# Reshaping a nanobody against a DUF2493 domain-containing protein

The target was a DUF2493 domain-containing protein, with this sequence: MRKGAQVSKIIIAGSRDIEYYDIERLIENAQANLGFSHISEVVSGCATGIDTLGIKWAEERNIPVKRFPADWERYGRVAGPMRNRQMAEYVGQSGYLVCVWDGKSRGTRNMIEEAKRVGIKRWIERI

The starting nanobody, numbered sequentially rather than by an antibody scheme: EVQLVESGGGLVQAGGSLRLSCVASGIDISNHFLAWYRQPPGNERDWVATIFKDLASYADSVKGRFTVSRDNAKNTLYLQMNSLEPEDTATYYCWDEDKKIWGQGTLVTVSS

Predicted structure:
Amino acid sequence: MRKGAQVSKIIIAGSRDIEYYDIERLIENAQANLGFSHISEVVSGCATGIDTLGIKWAEERNIPVKRFPADWERYGRVAGPMRNRQMAEYVGQSGYLVCVWDGKSRGTRNMIEEAKRVGIKRWIERI
Amino acid sequence: EVQLVESGGGLVQAGGSLRLSCVASGIDISNHFLAWYRQPPGNERDWVATIFKDLASYADSVKGRFTVSRDNAKNTLYLQMNSLEPEDTATYYCWDEDKKIWGQGTLVTVSS
Repeated sequence: MRKGAQVSKIIIAGSRDIEYYDIERLIENAQANLGFSHISEVVSGCATGIDTLGIKWAEERNIPVKRFPADWERYGRVAGPMRNRQMAEYVGQSGYLVCVWDGKSRGTRNMIEEAKRVGIKRWIERI
Repeated sequence: EVQLVESGGGLVQAGGSLRLSCVASGIDISNHFLAWYRQPPGNERDWVATIFKDLASYADSVKGRFTVSRDNAKNTLYLQMNSLEPEDTATYYCWDEDKKIWGQGTLVTVSS
């Protein structure tokens, strides 16, 4: 696994329609399964649902949040995938994706694909 | 070496059409975010359109008149410009967002 004390950037992402989810448990499951312990920064696409719950979770714990809002007004349908690529490249191969996916959301599928392209380790909870 | 080369610019009457091409070499652009920008004389470069796979978006000033497309087999990005207006006069550049590279530009002049 990783040597010594690790600090990790994580993307918390998922379906926009989820109003309530146990983000603490999600993170604990990801840490146990992916083998990371210290979270240096939460990276968010600032969408509704899981993205917003992840931001709140991080703020309650004084974990820095790096925000990547999509420019829907300028880029329309391209804005989401563009923002997701930027997030994946920002966290890089040493980062993690922690994700809640309904199996249908195209935006969440794209985030997973971008993480895979970069080599980001992923924990995905299907609902 | 990695290059983007635009072509298809020229002089056209208002109401006319032109099709610009941007041929990439040294890279495969099929999974890249690609864009067209334009620089009117004496002004900054303005975003025109972006394409990723089958998704495209356009600046308000060109919606309904311009269409961005791609041919992955030819490693080429296109901009079809219809109903051209004098305000469309500019040097048009293609941009690969993933590689952060510009083409050299092709001049479009729309006469009234």

All structures and effects on binding described here came from computational prediction, not from experiments.

## CDR1 and CDR2 along the target's Tyr75 to Arg85 stretch

The first mutant changed the binder's serine 57 to alanine. This CDR2 serine lay against the target's Tyr75 and hydrogen-bonded to its backbone. The mutant ranked about level with the starting design, which remained the incumbent, or best design so far. Ala57 lost the hydrogen bond but still touched Tyr75, suggesting that the hydroxyl added little.

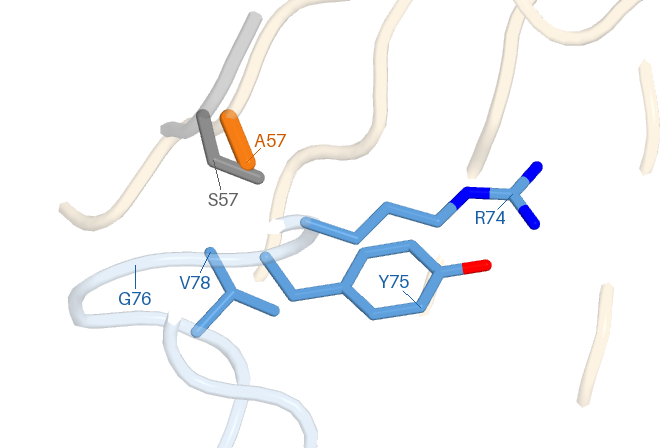
Serine 57 to alanine near the target's Arg74, Tyr75 and Gly76, with the old side chain gray, the new one orange and target residues blue. Here and below, any dashes link polar atoms that lie close in one sampled model; only those that persist from model to model count as bonds in the text.

In CDR1, phenylalanine 33 was swapped to proline. Its ring had rested on the target's Val78, Pro81, Met82 and Arg85. Predicted binding was far worse. Pro33 reached only Arg85, and the binder's Lys53 gained a salt bridge with the target's Glu114 while coming close to the like-charged Arg85. Proline's small ring probably left much of this nonpolar patch uncovered.

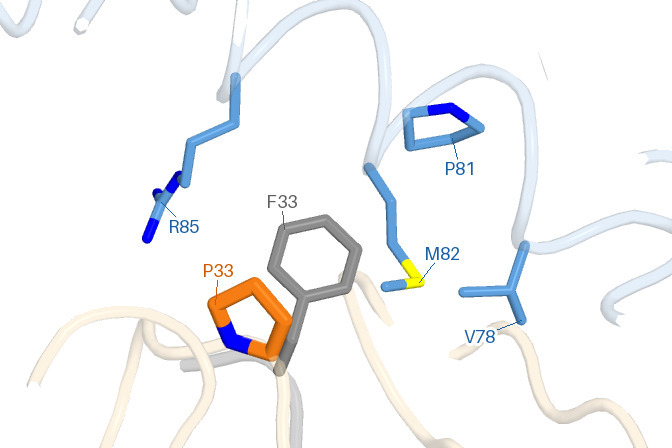
Phenylalanine 33 to proline, with the target's Val78, Pro81, Met82 and Arg85.

Next came phenylalanine 52 to tryptophan, at a CDR2 position that touched the target's Pro81. This mutant ranked higher and became the incumbent. Trp52 kept the same partner, while the binder's Asn31 gained a hydrogen bond to the target's Arg85 and Ser57 now bonded to the backbone of the target's Arg74. Aromatic faces stack well on proline, and the broader indole may have seated the binder more snugly.

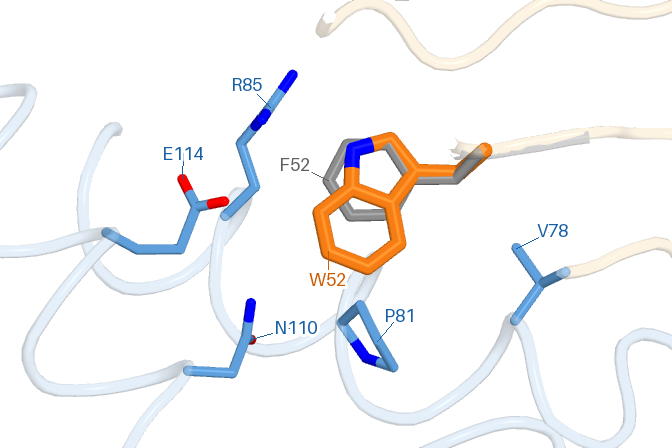
Phenylalanine 52 to tryptophan, with the target's Val78, Pro81 and Arg85.

On the Trp52 design, phenylalanine 33 to proline was paired with leucine 55 to glutamate. Phe33 had covered the patch from Val78 to Arg85, and Leu55, in CDR2, had leaned on the target's loop residue Arg77. The pair ranked far lower. Glu55 formed a salt bridge with Arg77 and touched Val78, but Pro33 reached only Met82 and Arg85. The binder's Asn31 also lost its added hydrogen bond, and framework residue Trp47 left the target's Tyr75. Given the earlier proline result, the missing aromatic ring was the likelier cause.

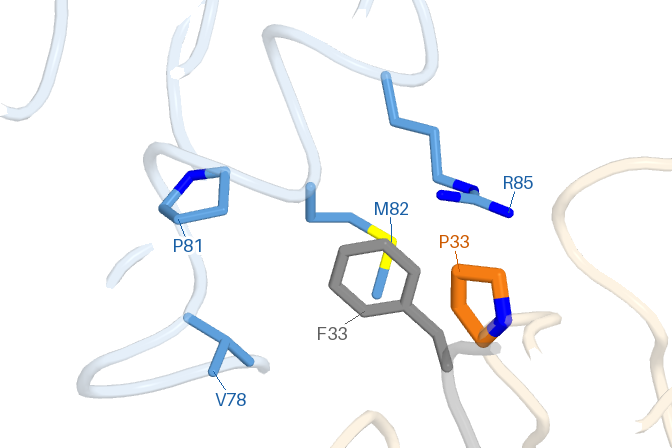
Phenylalanine 33 to proline, with the target's Val78, Pro81, Met82 and Arg85.

Another mutant took asparagine 31 to serine. This CDR1 residue had held the target's Arg85 through both backbone and side-chain hydrogen bonds. The swap was predicted to bind worse. Only the backbone bond survived, presumably because serine was too short to stand in for the amide.

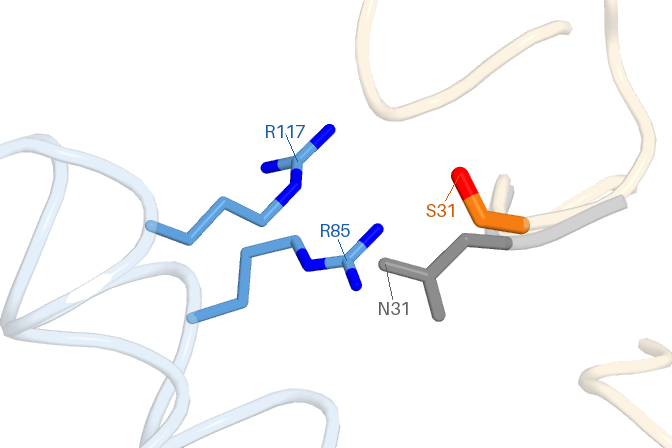
Asparagine 31 to serine beside the target's Arg85 and Arg117.

Asparagine 31 to glycine was then combined with phenylalanine 33 to tryptophan, altering both the hydrogen-bonding partner of Arg85 and the ring on the neighboring patch. The mutant ranked far lower. No reliable binding pose emerged, so its contacts could not be read. Glycine may have loosened the loop, or tryptophan may have been too bulky.

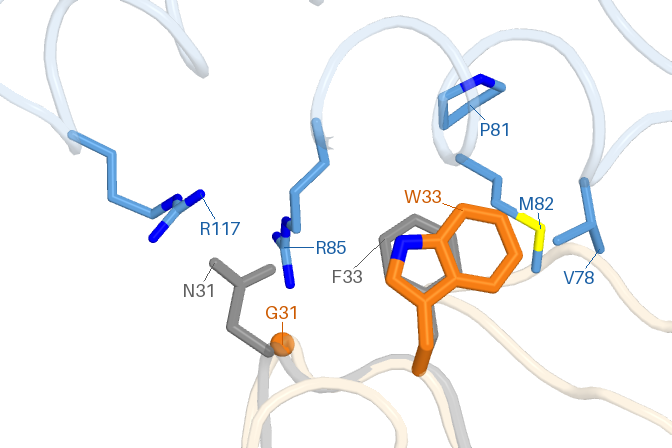
Asparagine 31 to glycine and phenylalanine 33 to tryptophan, overlaid on the incumbent's pose near the target's Met82, Arg85 and Arg117.

## The charged flanks and the surface between them

Leucine 55 to isoleucine came together with aspartate 98 to glutamate. Leu55 had touched the target's Arg77, while Asp98, in CDR3, had formed a salt bridge with the target's Arg85. These conservative swaps were predicted to bind worse. Ile55 added contact with Val78, and Glu98 kept the salt bridge but lay near the target's Glu89. Repulsion between the acids was a possible cause, though neither swap was tested alone.

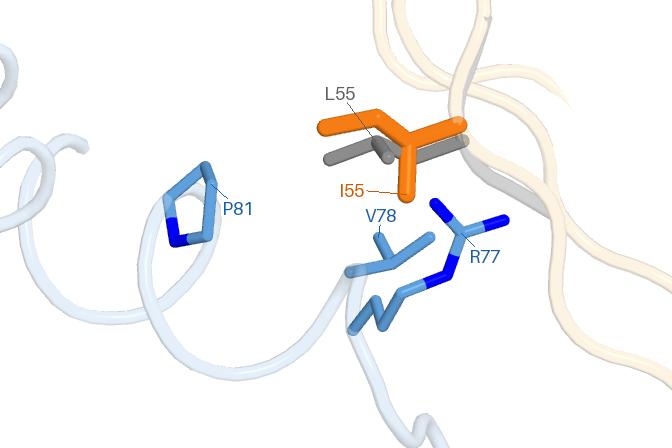
Leucine 55 to isoleucine, with the target's Arg77, Val78 and Pro81.

Serine 57 to lysine replaced the small residue that touched the target's Tyr75 and bonded to the backbone of Arg74. The mutant ranked lower. Lys57 spread over Arg74, Tyr75 and Gly76 without that bond, and the binder's Asn31 lost its side-chain bond to Arg85. Since alanine had been tolerated, lysine's length, or its positive charge beside an arginine, seemed more to blame than the missing hydroxyl.

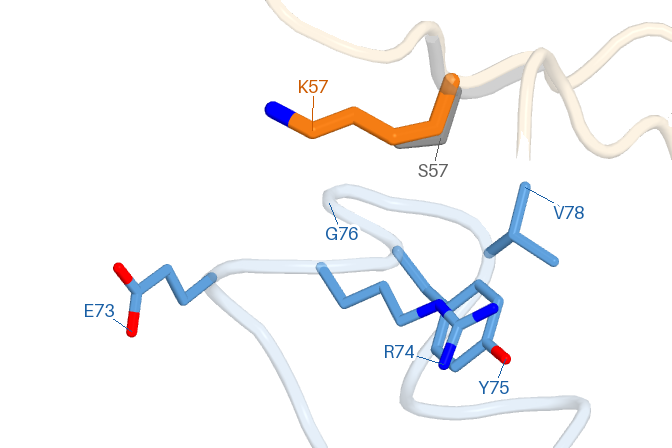
Serine 57 to lysine, with the target's Arg74, Tyr75 and Gly76.

The next mutant carried phenylalanine 33 to tyrosine and threonine 50 to valine. Phe33 had occupied its usual patch, and Thr50, in CDR2, had touched the target's Tyr75. Predicted binding was worse. Yet Tyr33 kept the ring's contacts and hydrogen-bonded to the backbone of Pro81 and Met82, Val50 also reached Val78, and the binder's Glu97 met Met82. These contacts did not explain the decline, although burying a hydroxyl can cost more than its new bonds repay.

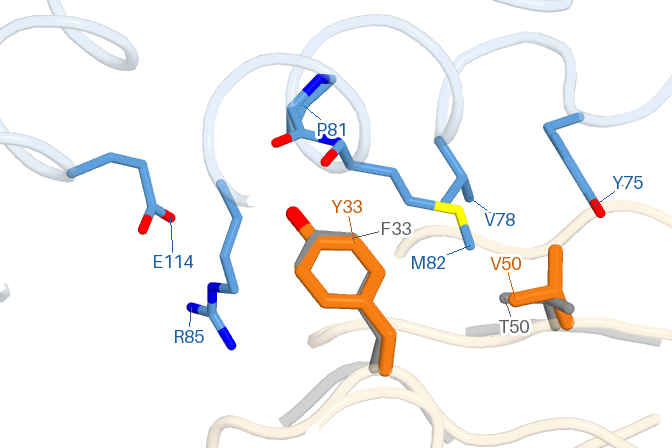
Phenylalanine 33 to tyrosine and threonine 50 to valine, with the target's Tyr75, Val78, Pro81 and Met82.

Aspartate 98 to threonine put a neutral residue in place of the salt-bridge partner of the target's Arg85. It ranked below the incumbent. Thr98 still hydrogen-bonded to Arg85, but the binder's Asn31 lost its side-chain bond there. A neutral hydroxyl was probably a poorer match for the arginine than a carboxylate.

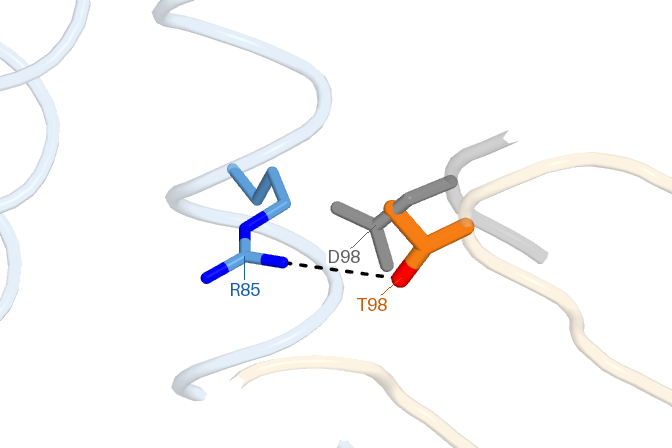
Aspartate 98 to threonine beside the target's Arg85.

Phenylalanine 33 to tryptophan was also tried with leucine 55 to aspartate, changing the ring over the target's Val78 to Arg85 patch and the residue against Arg77. This mutant was predicted to bind far worse, and its placement on the target was uncertain. Both Trp33 mutants had now behaved this way, hinting that the indole did not fit, though each carried a second swap.

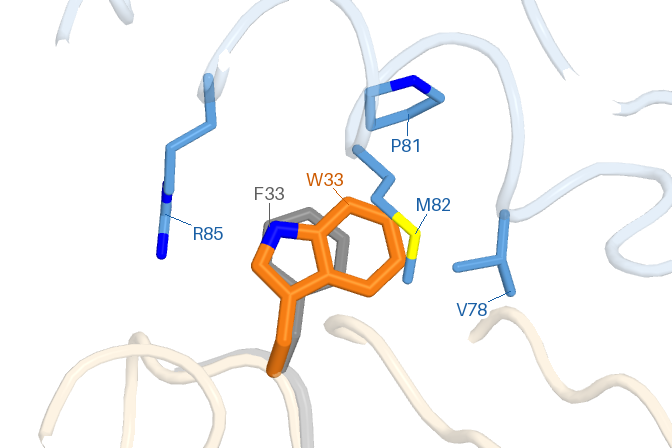
Phenylalanine 33 to tryptophan, overlaid on the incumbent's pose with the target's Val78, Pro81, Met82 and Arg85.

With aspartate 98 to tyrosine, an aromatic ring replaced the acid paired with the target's Arg85. The mutant ranked far lower. Tyr98 made no salt bridge and only grazed Glu89, while the binder's Ser57 lost its bond to the Arg74 backbone. Threonine had at least kept a hydrogen bond to Arg85, so losing the arginine altogether plausibly explained the steeper fall.

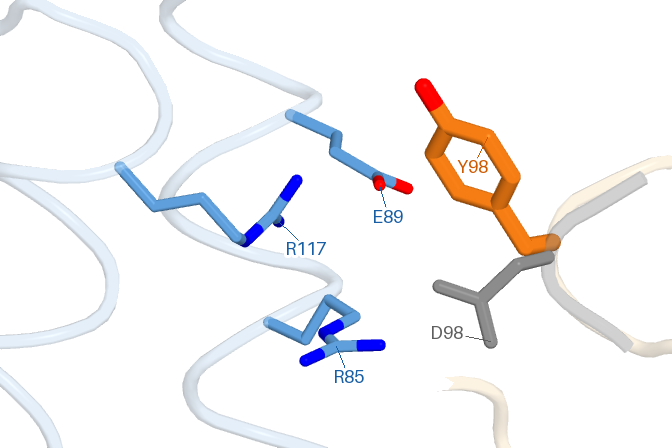
Aspartate 98 to tyrosine, with the target's Arg85, Glu89 and Arg117.

Leucine 55 to arginine accompanied aspartate 98 to glutamate, at the positions touching the target's Arg77 and Arg85, respectively. Predicted binding was far worse, and no trustworthy pose was found. The earlier Glu98 mutant, with Ile55, had suffered less, which pointed to Arg55 as an added burden, perhaps through repulsion from Arg77.

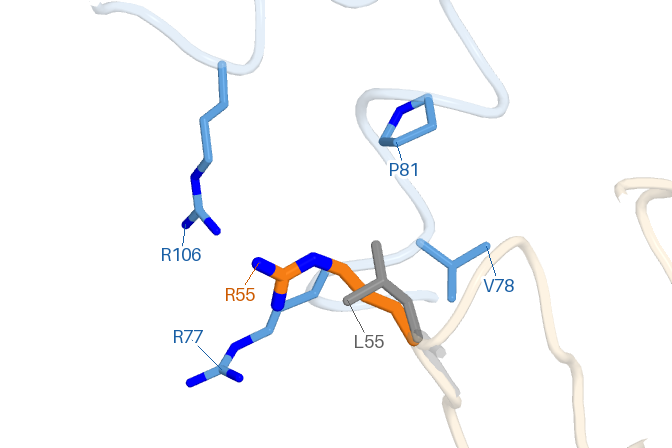
Leucine 55 to arginine, overlaid on the incumbent's pose near the target's Arg77, Val78 and Arg106.

## Around the target's Tyr75, Val78 and Met82

Threonine 50 to isoleucine changed a binder residue whose only partner had been the target's Tyr75. The mutant was predicted to bind better and, carrying Trp52 as well, took over as the incumbent. Ile50 touched Tyr75, Val78 and Met82, probably filling a hydrophobic space that threonine had left open. Valine had not reached Met82, and its own effect had been obscured by the accompanying Tyr33.

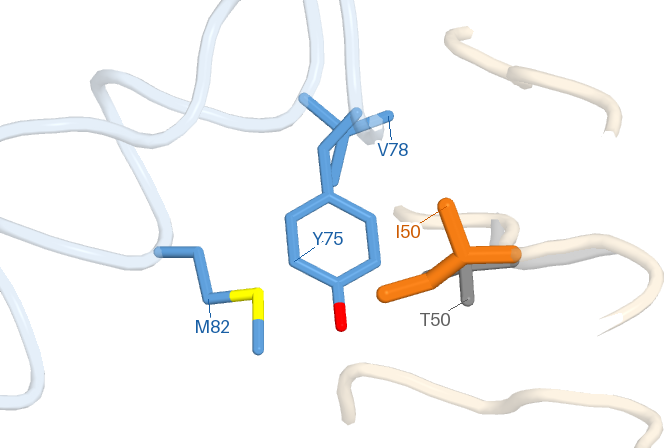
Threonine 50 to isoleucine, with the target's Tyr75, Val78 and Met82.

On this background, phenylalanine 33 to methionine exchanged the ring on the target's Val78, Pro81, Met82 and Arg85 for a flexible chain. It ranked far lower. Met33 kept the other partners but lost Val78, and the backbone bond made by the binder's Ser57 shifted from Arg74 to Tyr75. Hydrophobicity alone was apparently not enough without the flat, rigid shape of phenylalanine.

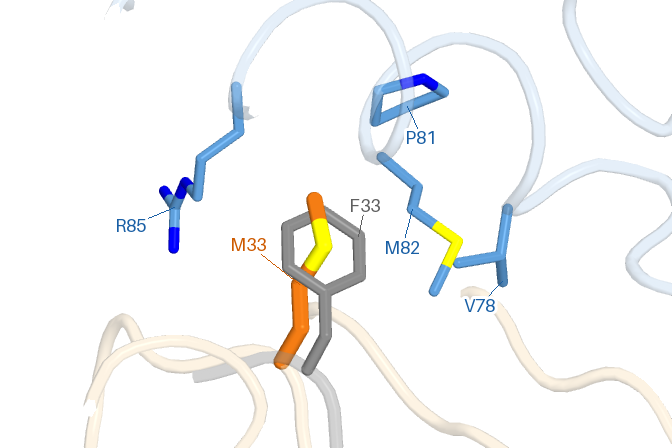
Phenylalanine 33 to methionine, with the target's Val78, Pro81, Met82 and Arg85.

Serine 57 to alanine returned alongside glutamate 97 to phenylalanine. Ser57 had touched the target's Tyr75 and bonded to the Arg74 backbone, while Glu97, in CDR3, had lain against the target's Met82. The pair ranked higher and became the incumbent. Ala57 kept only the Tyr75 contact, and Phe97 stayed on Met82, a side chain that generally suits an aromatic neighbor better than a charged one. Ala57 had been neutral in the starting design, which suggested a role for Phe97, but that swap was never tested alone.

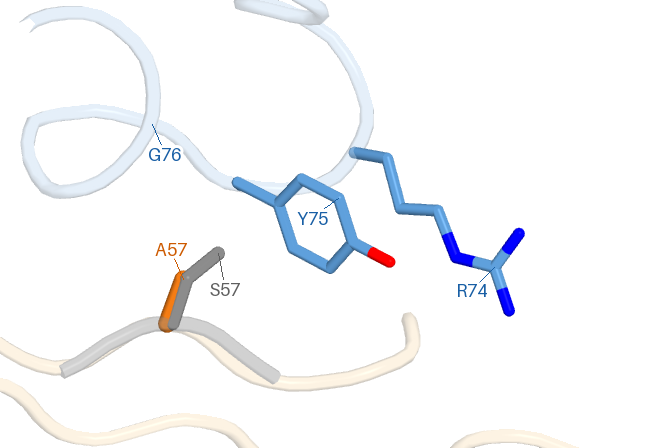
Serine 57 to alanine, with the target's Arg74, Tyr75 and Gly76.

Phenylalanine 33 to leucine was then joined by aspartate 98 to alanine. Phe33 had still covered its patch, and Asp98 had paired with the target's Arg85 while lying near Glu89. The mutant was predicted to bind far worse. Leu33 touched only Met82 and Arg85, Ala98 merely brushed Arg85 and Arg117, and the binder's Asn31 lost both bonds to Arg85. New salt bridges, from the binder's Lys53 and Asp54 to the target's Glu113 and Arg106, suggested a shifted pose that could not make up for the weakened hold on Arg85.

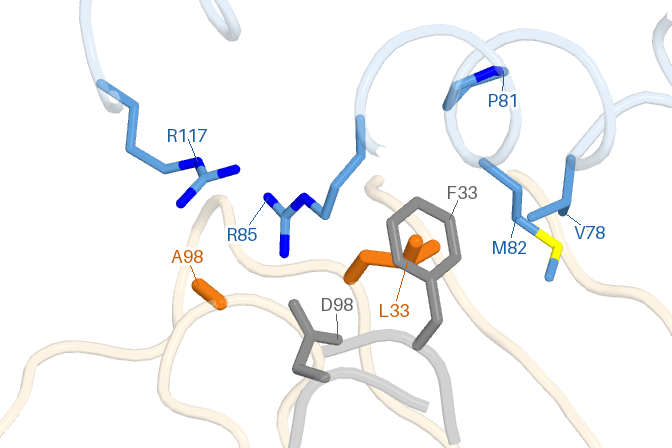
Phenylalanine 33 to leucine and aspartate 98 to alanine, with the target's Val78, Pro81, Met82, Arg85 and Arg117.

## The whole interface

The best design overall carried threonine 50 to isoleucine, phenylalanine 52 to tryptophan, serine 57 to alanine and glutamate 97 to phenylalanine. It ranked far higher than the starting nanobody, and its interface was predicted with confidence.

Its sequence was: EVQLVESGGGLVQAGGSLRLSCVASGIDISNHFLAWYRQPPGNERDWVAIIWKDLAAYADSVKGRFTVSRDNAKNTLYLQMNSLEPEDTATYYCWDFDKKIWGQGTLVTVSS

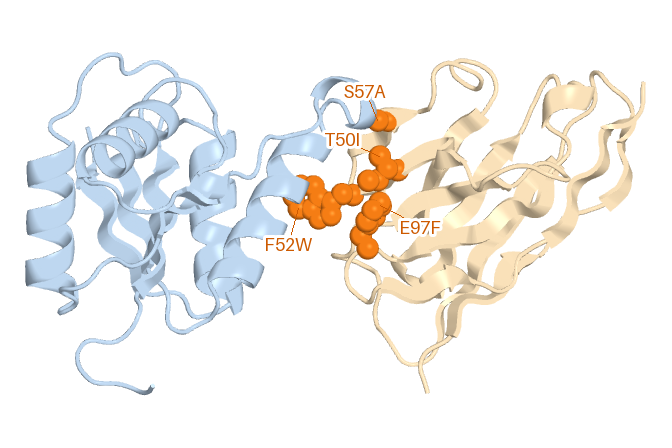
The final complex, with the target pale blue, the binder pale orange and side chains that differ from the start as orange spheres.

The predictions favored close nonpolar coverage of the target's helical residues Tyr75, Val78, Pro81 and Met82. The binder's Phe33 was central, as every mutant that replaced it ranked lower. Around it, the preferred arrangement had a branched hydrophobe, Ile50, spanning Tyr75, Val78 and Met82, a broad aromatic, Trp52, on Pro81, and Phe97 against Met82. The binder's Trp47 lay on the target's Arg74 and Tyr75, Leu55 stayed against Arg77, and position 57 did best with a small side chain.

The predictions also favored polar partners for the target's Arg85: an amide at binder position 31 and a short acid at 98, even with the target's Glu89 nearby. They argued against replacing Phe33, removing the charge at 98, or placing long positive side chains at 55 and 57, near the target's arginines. Extra hydrogen bonds or salt bridges did not rescue designs that disturbed the binder's Phe33 or its grip on Arg85.